# Fitting a minibinder to restriction endonuclease subunit S

This site poses a problem of mixed chemistry. Its helices expose leucine, isoleucine and valine side chains among serines, lysines and glutamates, so a binder has to cover greasy surface without stranding polar groups away from water. The target was restriction endonuclease subunit S from Bacillota, possibly one domain of it, and the binder was a 75-residue miniprotein. All interfaces were modelled and all binding effects predicted from them, with nothing measured.

Target sequence: MKIKIGDITKIRTGKLDANAADENGQYPFFTCSKEPLKINTYSYDCECVLVAGNGDLNVKYYNGKFDAYQRTYIIEDDSDGLLFMPYLYFFMESYIDELRKQSIGGVIKYIKLKNLTDALIELPSIEVQRKIVNIISKAKEIVRRKENEFELLDELVKARFVEMFGDLRVNDKGWKYYKLDELTELITDGEHATPKRTTQGIYLLSARNVLNHQLSLEDVDYIDYDEFSRISRRIIPREGDVLISCSGSIGRCCVVPKNIKFQMVRSIALLRFKSNINPVFAEYMITSDYLQNQINKSKTASSQANLFQGKIKSLKGVVPPLELQNQFASFVQEIDKSRLLNICLKSLVESVLKIRIFSEYKKSS

Starting binder: DIEEFVEIVKELSEYLSEKAYNELQEDILEFIKFALKEGRLILAKLFVRAFPMSDERKKELFEELGLAEEYEKVR

Folding the sequences together gives this model.
């Protein structure tokens, strides 16, 4: 049976302006921001769910001493032992999108008390509420672990590069330096004219689509076959080419994967390496601190694409034995398999957290 | 991690409405289809085995989805 939250809770707001915060304070200060601030005093000492009343709506759980901003709602138990407050917290997290739909106002959206009190929740026995909370907490922990594993995998690859090739800044392995112009068959950029874009078709990439170690297609332009054919007269990107962003966040770098068809604009530089350079090795050499320091120095010299291309040619890299480069690339390939699995599993677990189990649960007892 | 998620789904099935559970089943099926598309047969097999329905019902469902050949690979 569904119950109004207003019938089982008491809801009040904080009383302070946001400027009451003190970064050296010992208590949380809950404003409407995602991250709580700090404060030296407290007005509350309770178990509660805190809901931002305006701005980027968010939900927090807290049990202890705190203070709150005047537009932060403080929701406490008033159910006479029928409500487990962590259960309400997870319900409110799942309900946040509904609250956003109910919010009003222009640039800064806000919600009213009635939006909270009229919310309907399934209220099973305390024991069932605790079991549901435990299940959801386990799912959230899996997501947290996957996020941490992505960071650890990134650090592992960086550490392996330094182990195999040394710190290129001091060159403790004694590699000979070469200009990238000497290591490549071709260094060029994308289309200089403004391509005619369509709503669907063949990908047209710009600097925003070049991330470190991957292409991003989430926000991508398209061209038709005729425009693709026109641009392709000069250069066709292929598997193993190395792309570098030349505008915005300059110096991001990735290898073109297999099975992708695209063209690019002049904000992307394309490097086609000679056969004694593994493209994956080159990608990680370019994203290393050694090469990034060289790239960063060149930023202050030019905003022109042609000048940046000339500076790319003059960047200095190293050429370890190809066998070592290939061993590193094989290691990266194994790490990438783990990343793909983790991304997909994280996405599936996140779908469990989006299910509205609190409003549509099975009555089992 | 995969085994842990499977255990979560089993526990959760006791508390979900039929509607919410069907939505979760649809998400799990999409993941199985993704795993099959990527050639991850062991992963797909783990999720198919964990899917909380009879082998006969699983076969019927995969046939309805046009995935009968794929099901035989992972059952």
């Amino acid at each position: 049976m569904k119950i109004k939250i207003g019938d089982i809770t008491k809801i009040r707001t904080g009383k302070l302006d946001a400027n009451a915060a003190d970064e050296n304070g010992q208590y949380p200060f809950f404003t409407c921001s995602k991250e709580p601030l700090k404060i030296n005093t407290y007005s509350y000492d309770c178990e509660c769910v805190l809901v931002a009343g305006n701005g980027d709506l968010n939900v927090k759980y807290y049990n202890g001493k705190f203070d709150a901003y005047q537009r932060t709602y403080i929701i406490e138990d008033d159910s006479d032992g029928l409500l487990f407050m962590p259960y309400l917290y997870f319900f409110m997290e799942s309900y946040i999108d509904e609250l956003r739909k109910q919010s009003i106002g222009g640039v800064i959206k806000y919600i009213k008390l009635k939006n909270l009190t009229d919310a309907l929740i399934e209220l099973p026995s305390i024991e069932v509420q605790r079991k549901i909370v435990n299940i959801i907490s386990k799912a959230k922990e899996i997501v947290r672990r996957k996020e941490n594993e992505f960071e650890l995998l990134d650090e592992l690859v960086k550490a392996r590069f330094v182990e195999m090739f040394g710190d290129l800044r001091v060159n403790d392995k004694g590699w000979k330096y070469y200009k990238l112009d000497e290591l490549t068959e071709l260094i060029t950029d994308g289309e200089h004219a403004t391509p005619k874009r369509t709503t669907q078709g063949i990908y047209l990439l710009s600097a925003r689509n070049v991330l470190n170690h991957q292409l991003s297609l989430e926000d991508v332009d398209y061209i038709d076959y005729d425009e693709f054919s026109r641009i392709s007269r000069r250069i066709i990107p292929r598997e193993g080419d190395v792309l570098i962003s030349c505008s915005g966040s300059i110096g991001r770098c990735c290898v073109v994967p297999k099975n992708i068809k695209f063209q690019m604009v002049r904000s992307i530089a394309l490097l086609r390496f000679k056969s004694n350079i593994n493209p994956v090795f080159a990608e990680y050499m370019i994203t290393s601190d050694y090469l990034q320091n060289q790239i960063n120095k060149s930023k202050t010299a030019s905003s022109q694409a042609n000048l940046f291309q000339g500076k790319i040619k003059s960047l200095k890299g190293v050429v370890p034995p190809l066998e070592l480069q290939n061993q590193f690339a094989s290691f990266v390939q194994e790490i990438d398999k783990s990343r793909l699995l983790n991304i997909c599993l994280k996405s599936l677990v996140e779908s469990v957290l989006k299910i509205r189990i609190f409003s549509e649960y099975k009555k089992s007892s | 991690d995969i085994e842990e998620f499977v255990e979560i789904v089993k526990e959760l099935s006791e508390y979900l409405s039929e509607k919410a559970y069907n939505e979760l089943q649809e998400d799990i099926l999409e993941f199985i289809k993704f795993a099959l598309k990527e050639g991850r047969l062991i992963l797909a097999k783990l999720f198919v085995r964990a899917f909380p329905m009879s082998d006969e019902r699983k076969k019927e469902l995969f046939e309805e989805l046009g995935l009968a050949e794929e099901y035989e690979k992972v059952r």

Each candidate was made from the current lead, initially the starting binder, and compared with it. Mutations are always in the binder, and every residue numbered above 75 belongs to the target.

## The loop after helix 1

The predicted consequence of S17→L was greatly weakened binding. The binder's S17 had rested against target E360 and hydrogen-bonded to its backbone through both main chain and side chain. With leucine, the binder could not be placed reliably, so there were no new contacts to inspect. Losing the hydroxyl and adding bulk were both plausible causes.

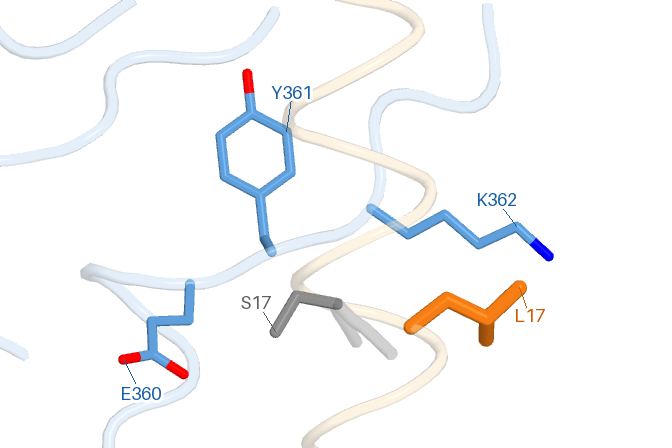
S17→L is overlaid on the earlier pose, with the old side chain in gray, the new one in orange, and target E360, Y361 and K362 in blue. In every panel, a dashed line is a polar contact in that particular model; the text follows the consensus of the predictions, so the two can differ.

In the S17→W candidate, modelled binding was far weaker than in the current lead. Again no trustworthy arrangement emerged. Tryptophan could hardly reproduce serine's short hydrogen bond to target E360, and its ring was probably difficult to fit where two backbones ran so close.

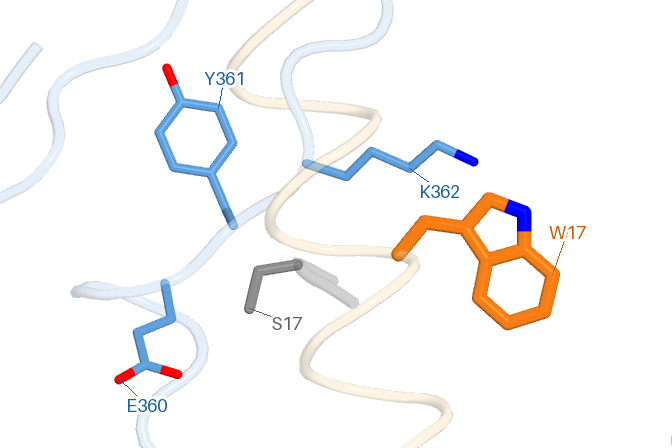
S17→W is overlaid on the earlier pose beside target E360, Y361 and K362.

The binder carrying L16→W was predicted to underperform the current lead. Its L16 had made a nonpolar contact with target I357, whereas the placement of the tryptophan variant was uncertain. Both side chains are hydrophobic, which suggested a problem of size or shape.

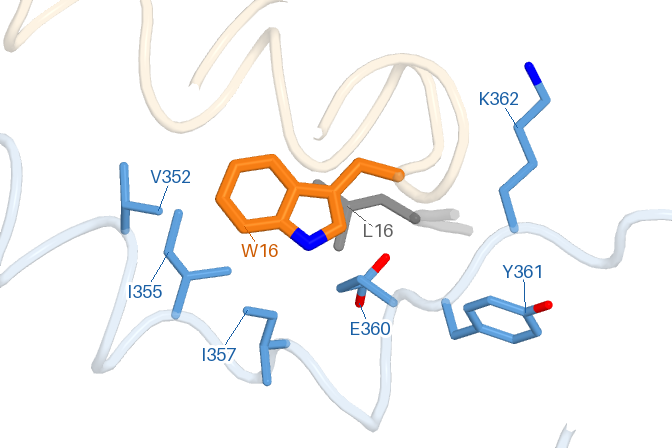
L16→W is shown with target V352, I355, I357 and E360 through K362.

## Helices 2 and 3

F31→L weakened predicted binding. In binder helix 2, F31 had lain against target C344 and L348. The smaller leucine may have covered that patch less well while offering nothing polar in exchange, though no dependable pose was available to confirm this.

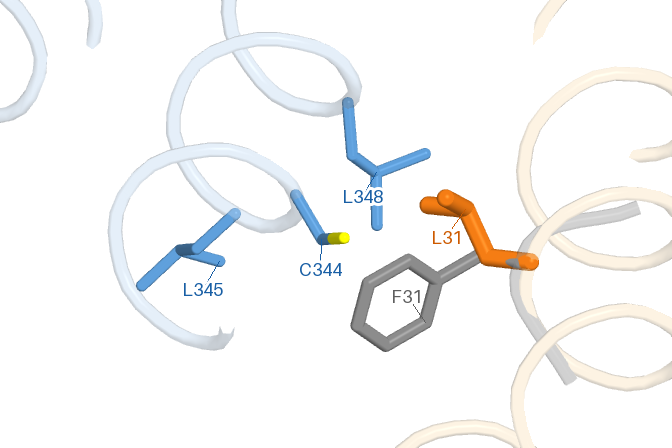
F31→L is overlaid on the earlier pose near target C344, L345 and L348.

With F31→K, the computed association was stronger than in the current lead. Lysine gave up the ring's contact with target C344 but still lay against L348, and it also reached S347. It hydrogen-bonded to the side chains of S347 and S351 and to the backbone of S347.

This position evidently straddled a boundary, where lysine's methylenes could cover a leucine while its amino group met the serines. That apparently outweighed both the nearby positive charge of target K354 and the loss of binder F34's contacts with L340 and C344. This candidate became the current lead.

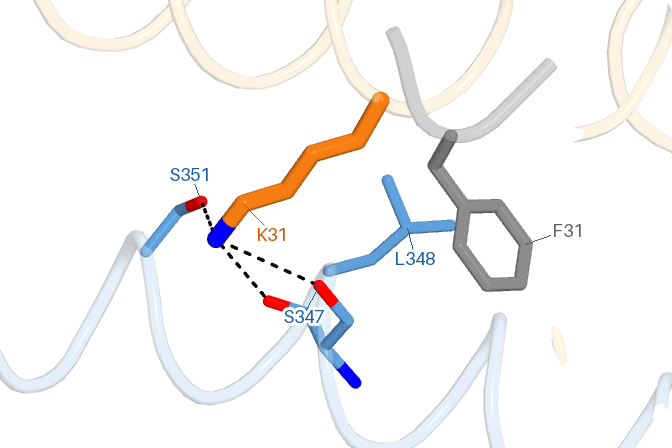
F31→K is shown with target S347, L348 and S351, with the old binder overlaid on the new pose.

The candidate carrying R40→F roughly matched the current lead in predicted binding. In binder helix 3, R40 had leaned on target L340, but phenylalanine found no lasting partner. Binder I42, L46 and F47 picked up contacts with L340 or C344, while K31 lost its hydrogen bond to the S347 backbone. These shifts may have cancelled out, and the mutation was not kept.

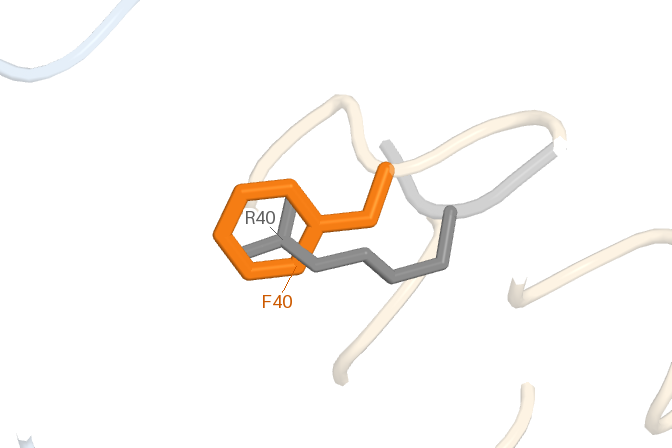
R40→F is shown with the old binder overlaid on the new pose and no target residue near enough to draw.

The modelled consequence of L46→I was strengthened binding. L46, also in helix 3, had made no consistent contact, whereas isoleucine settled against target L341 and C344. Binder L43 gained L340 and F47 gained C344 and S347, although K31 again lost its bond to the S347 backbone. Moving the side-chain branch closer to the main chain may have seated this helix better on the hydrophobic surface. The mutation joined F31→K in the current lead.

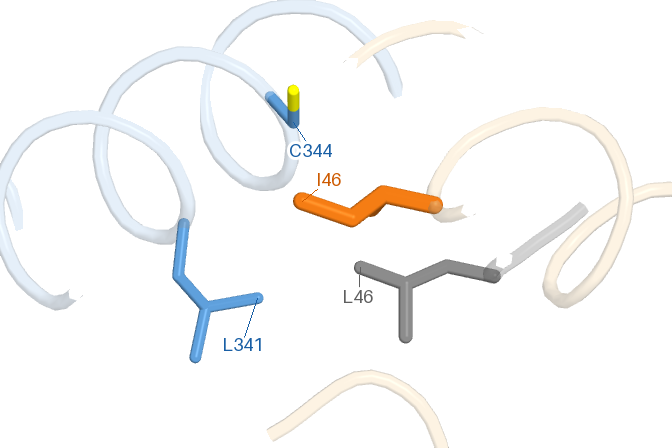
L46→I is shown with target L341 and C344, with the old binder overlaid on the new pose.

## The amino-terminal end

In the D1→N candidate, binding was expected to be about as strong as in the current lead. Binder D1 only grazed target K146, L341 and L345 in this background, and asparagine similarly brushed K146 and L345. There seemed to be little to lose by removing the charge, and D1 stayed.

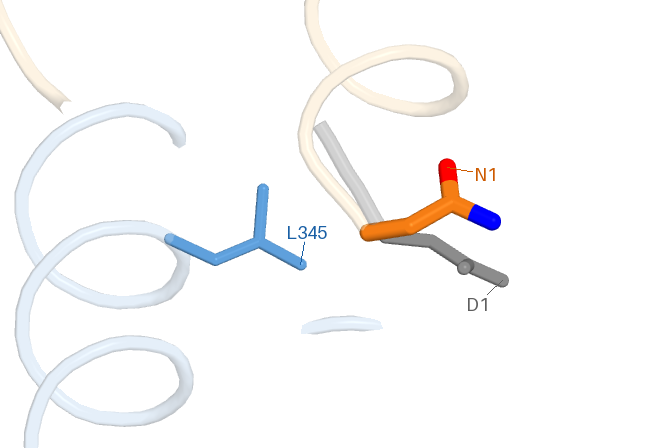
D1→N is shown near target L345.

The binder carrying F5→L fell far short of the current lead in predicted binding. In helix 1, F5 had spanned target L348, V349 and V352. Leucine retained L348 and V349 but exchanged V352 for L345. The broad ring probably filled this hydrophobic surface better, although so modest a change in contacts did not explain the size of the drop.

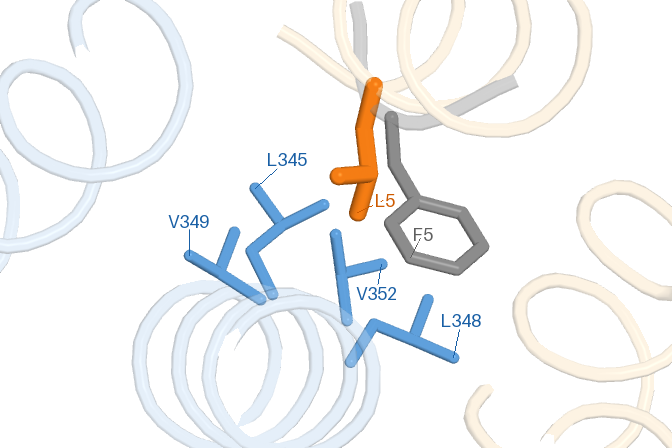
F5→L is shown against target L345, L348, V349 and V352.

## Helix 3 and the neighbouring target loops

Together, K37→Y and L43→M strengthened predicted binding. Binder K37 had only skimmed target Y222, while tyrosine rested on N259 in a target loop. At position 43, methionine kept C344 and traded L340 for L348, perhaps helped by its longer, flexible chain.

Elsewhere, binder L36 gained target L217, I28 gained S351, and K31 recovered its hydrogen bond to the S347 backbone. Some packing was lost, including that of I46 against L341. Neither mutation was tried alone, so the credit could not be divided. Both were carried into the current lead.

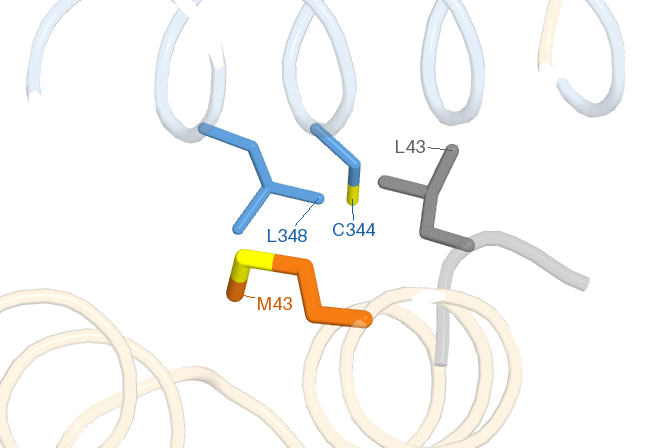
L43→M is shown with target C344 and L348, with the old binder overlaid on the new pose.

## Helix 1 and its flanking loops

With I8→V, computed binding was about as strong as in the current lead. Binder I8 had sat against target K138 and A139, and the shorter valine made only glancing contact with these and their neighbours. Binder F5 regained V352, while E38 lost a salt bridge to K258. The missing carbon seemed tolerable, but I8 was retained.

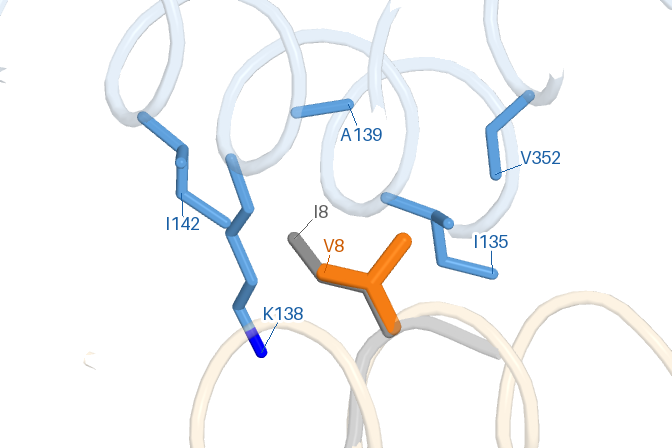
I8→V is shown among target I135, K138, A139, I142 and V352.

The candidate carrying S17→R was predicted to underperform the current lead by a wide margin. Arginine preserved the main-chain hydrogen bond with target E360 and added packing against Y361 and K362, but serine's side-chain bond to the E360 backbone disappeared. Binder D1 also lost its salt bridge to K146. Taken with the leucine and tryptophan results, this suggested that extra surface could not replace a small, well-placed hydroxyl.

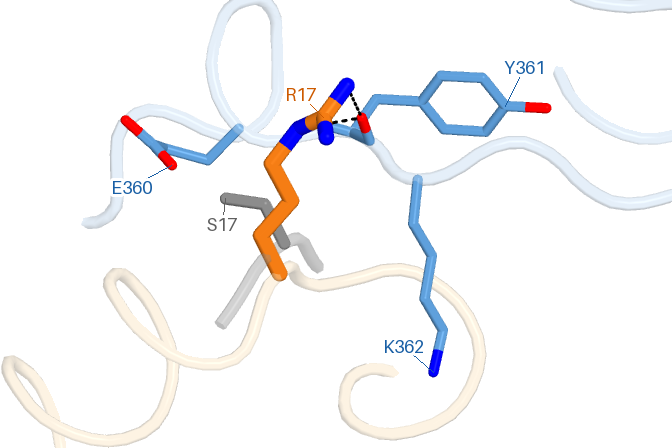
S17→R is shown beside target E360, Y361 and K362.

Y15→F left modelled binding about the same. Binder Y15 had nestled among target V128, K131, I132, I135 and Y361, with a main-chain hydrogen bond to K362. Phenylalanine kept all of this except I135, which it exchanged for I357, while binder K19 lost its salt bridge to E360. The ring appeared to matter more than its hydroxyl. The current lead kept tyrosine.

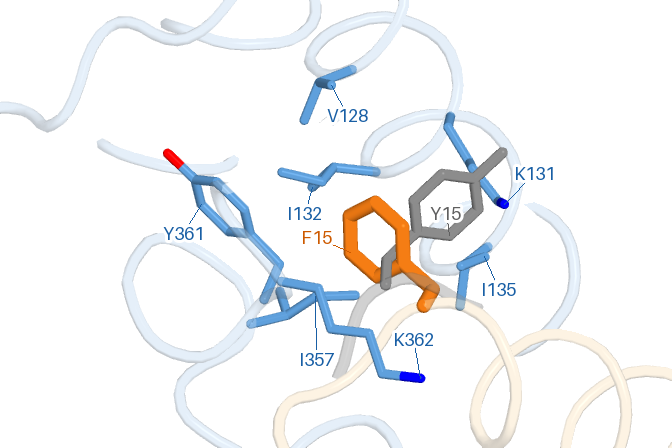
Y15→F is shown with target V128, K131, I132, I135, I357, Y361 and K362.

In the candidate combining F5→L and I8→V, predicted binding was weaker than in the current lead. L5 kept the ring's contacts with target L348 and V349 and added L345, while V8 loosened its hold on K138 and A139. The single mutations pointed to F5→L as the likelier cause. Because that mutation had been tried on an earlier lead, the milder loss here did not show that valine compensated for it.

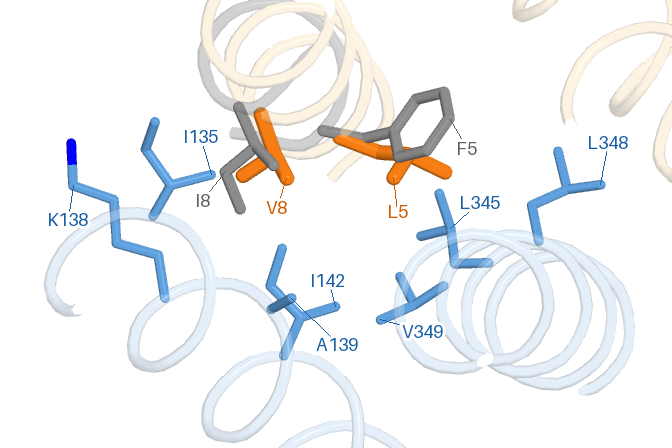
F5→L and I8→V are shown with target I135, K138, A139, I142, L345, L348 and V349.

The binder carrying D1→Q was computed to bind about as well as the current lead. In this background, D1 formed a salt bridge with target K146 but also sat near the negative E149. Glutamine replaced that arrangement with a neutral hydrogen bond to K146. Giving up both an attraction and a repulsion may have been an even trade, and the mutation was not adopted.

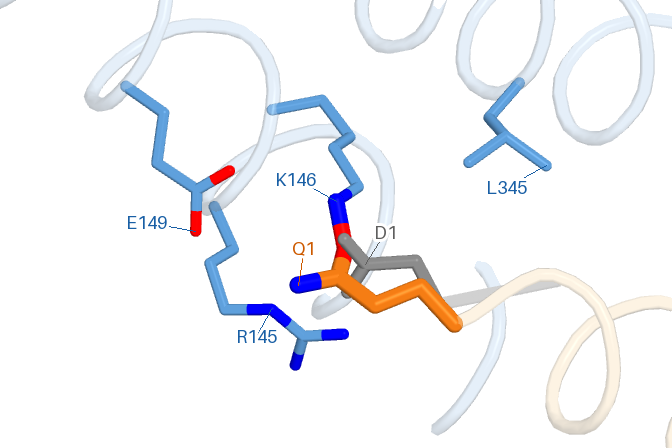
D1→Q is shown near target R145, K146, E149 and L345.

The predicted consequence of pairing Y15→T with S17→R was weakened binding. Of the tyrosine's partners, threonine retained only target K131, and the main-chain bond to K362 was gone. Arginine lay against Y361 without either of serine's hydrogen bonds to E360. New contacts between binder E11 and target N134 apparently did not make up the difference. S17→R had been damaging alone, so the effect of threonine itself remained uncertain.

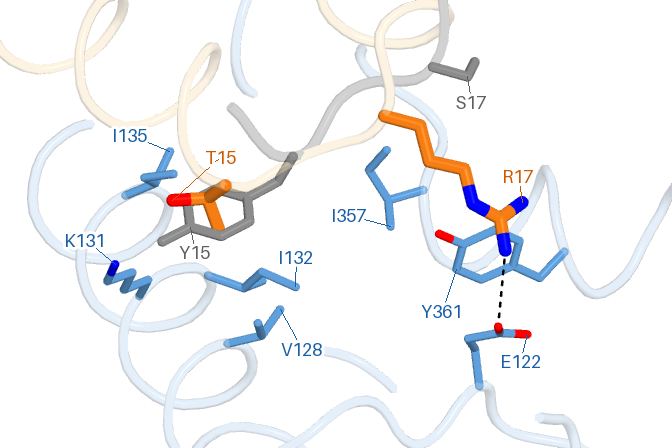
Y15→T and S17→R are shown with target residues including V128, K131, I132, I135 and Y361.

When L16→W was made in this newer background, modelled binding was weaker than in the current lead. This time the tryptophan could be placed, keeping leucine's contact with target I357 and extending to V352 and I355. At the other end of helix 1, however, binder D1 lost its salt bridge to K146. The local contacts did not explain the decline, though the larger ring may have nudged the helix.

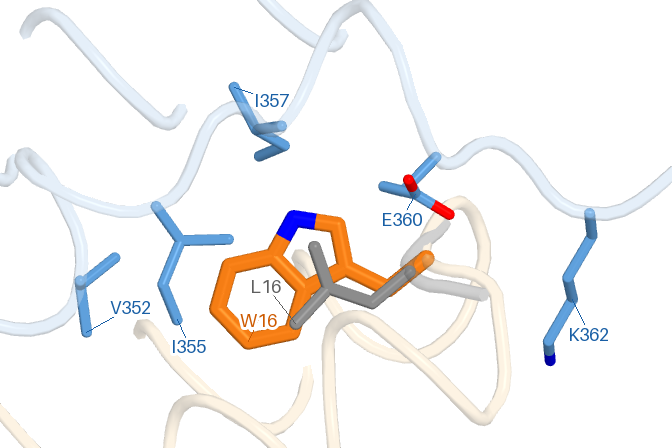
L16→W is shown with target V352, I355, I357, E360 and K362.

## The interface as a whole

The best design carried F31→K, K37→Y, L43→M and L46→I. It was predicted to bind far better than the starting binder, and its interface was modelled with confidence.

Final binder: DIEEFVEIVKELSEYLSEKAYNELQEDILEKIKFALYEGRLIMAKIFVRAFPMSDERKKELFEELGLAEEYEKVR

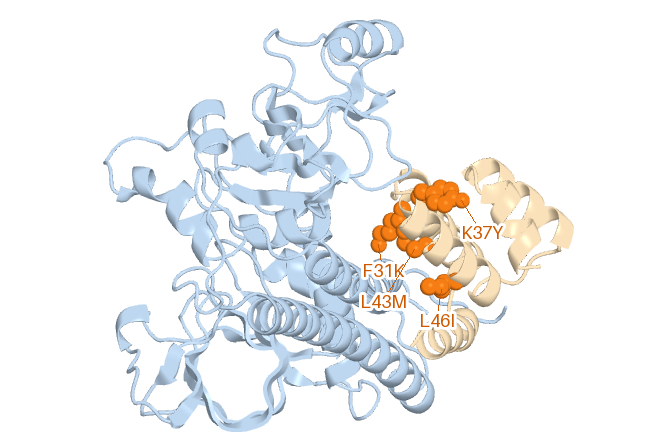
The whole complex is shown with the target in pale blue, the binder in pale orange, and the side chains that differ from the start as orange spheres.

The predictions favored a hydrophobic face along the target helix from L340 to V352. That meant an aromatic F5 on L348 and V349, with I42, M43 and I46 from binder helix 3 alongside. At the polar edge they favored K31, able to hydrogen-bond to S347 and S351. Binder L36, Y37 and E38 extended the interface onto the target's loops, though Y37 and M43 were supported only as a pair.

Around the end of helix 1, they favored an aromatic ring at binder position 15, leucine over tryptophan at 16, and a small serine at 17 bonded to the backbone of target E360. Positions 1, 8 and 40 tolerated the single mutations tried, with no predicted gain. The changes to avoid were leucine at 5 or 31, tryptophan at 16 and bulky replacements at 17, even when the new side chain touched more of the target.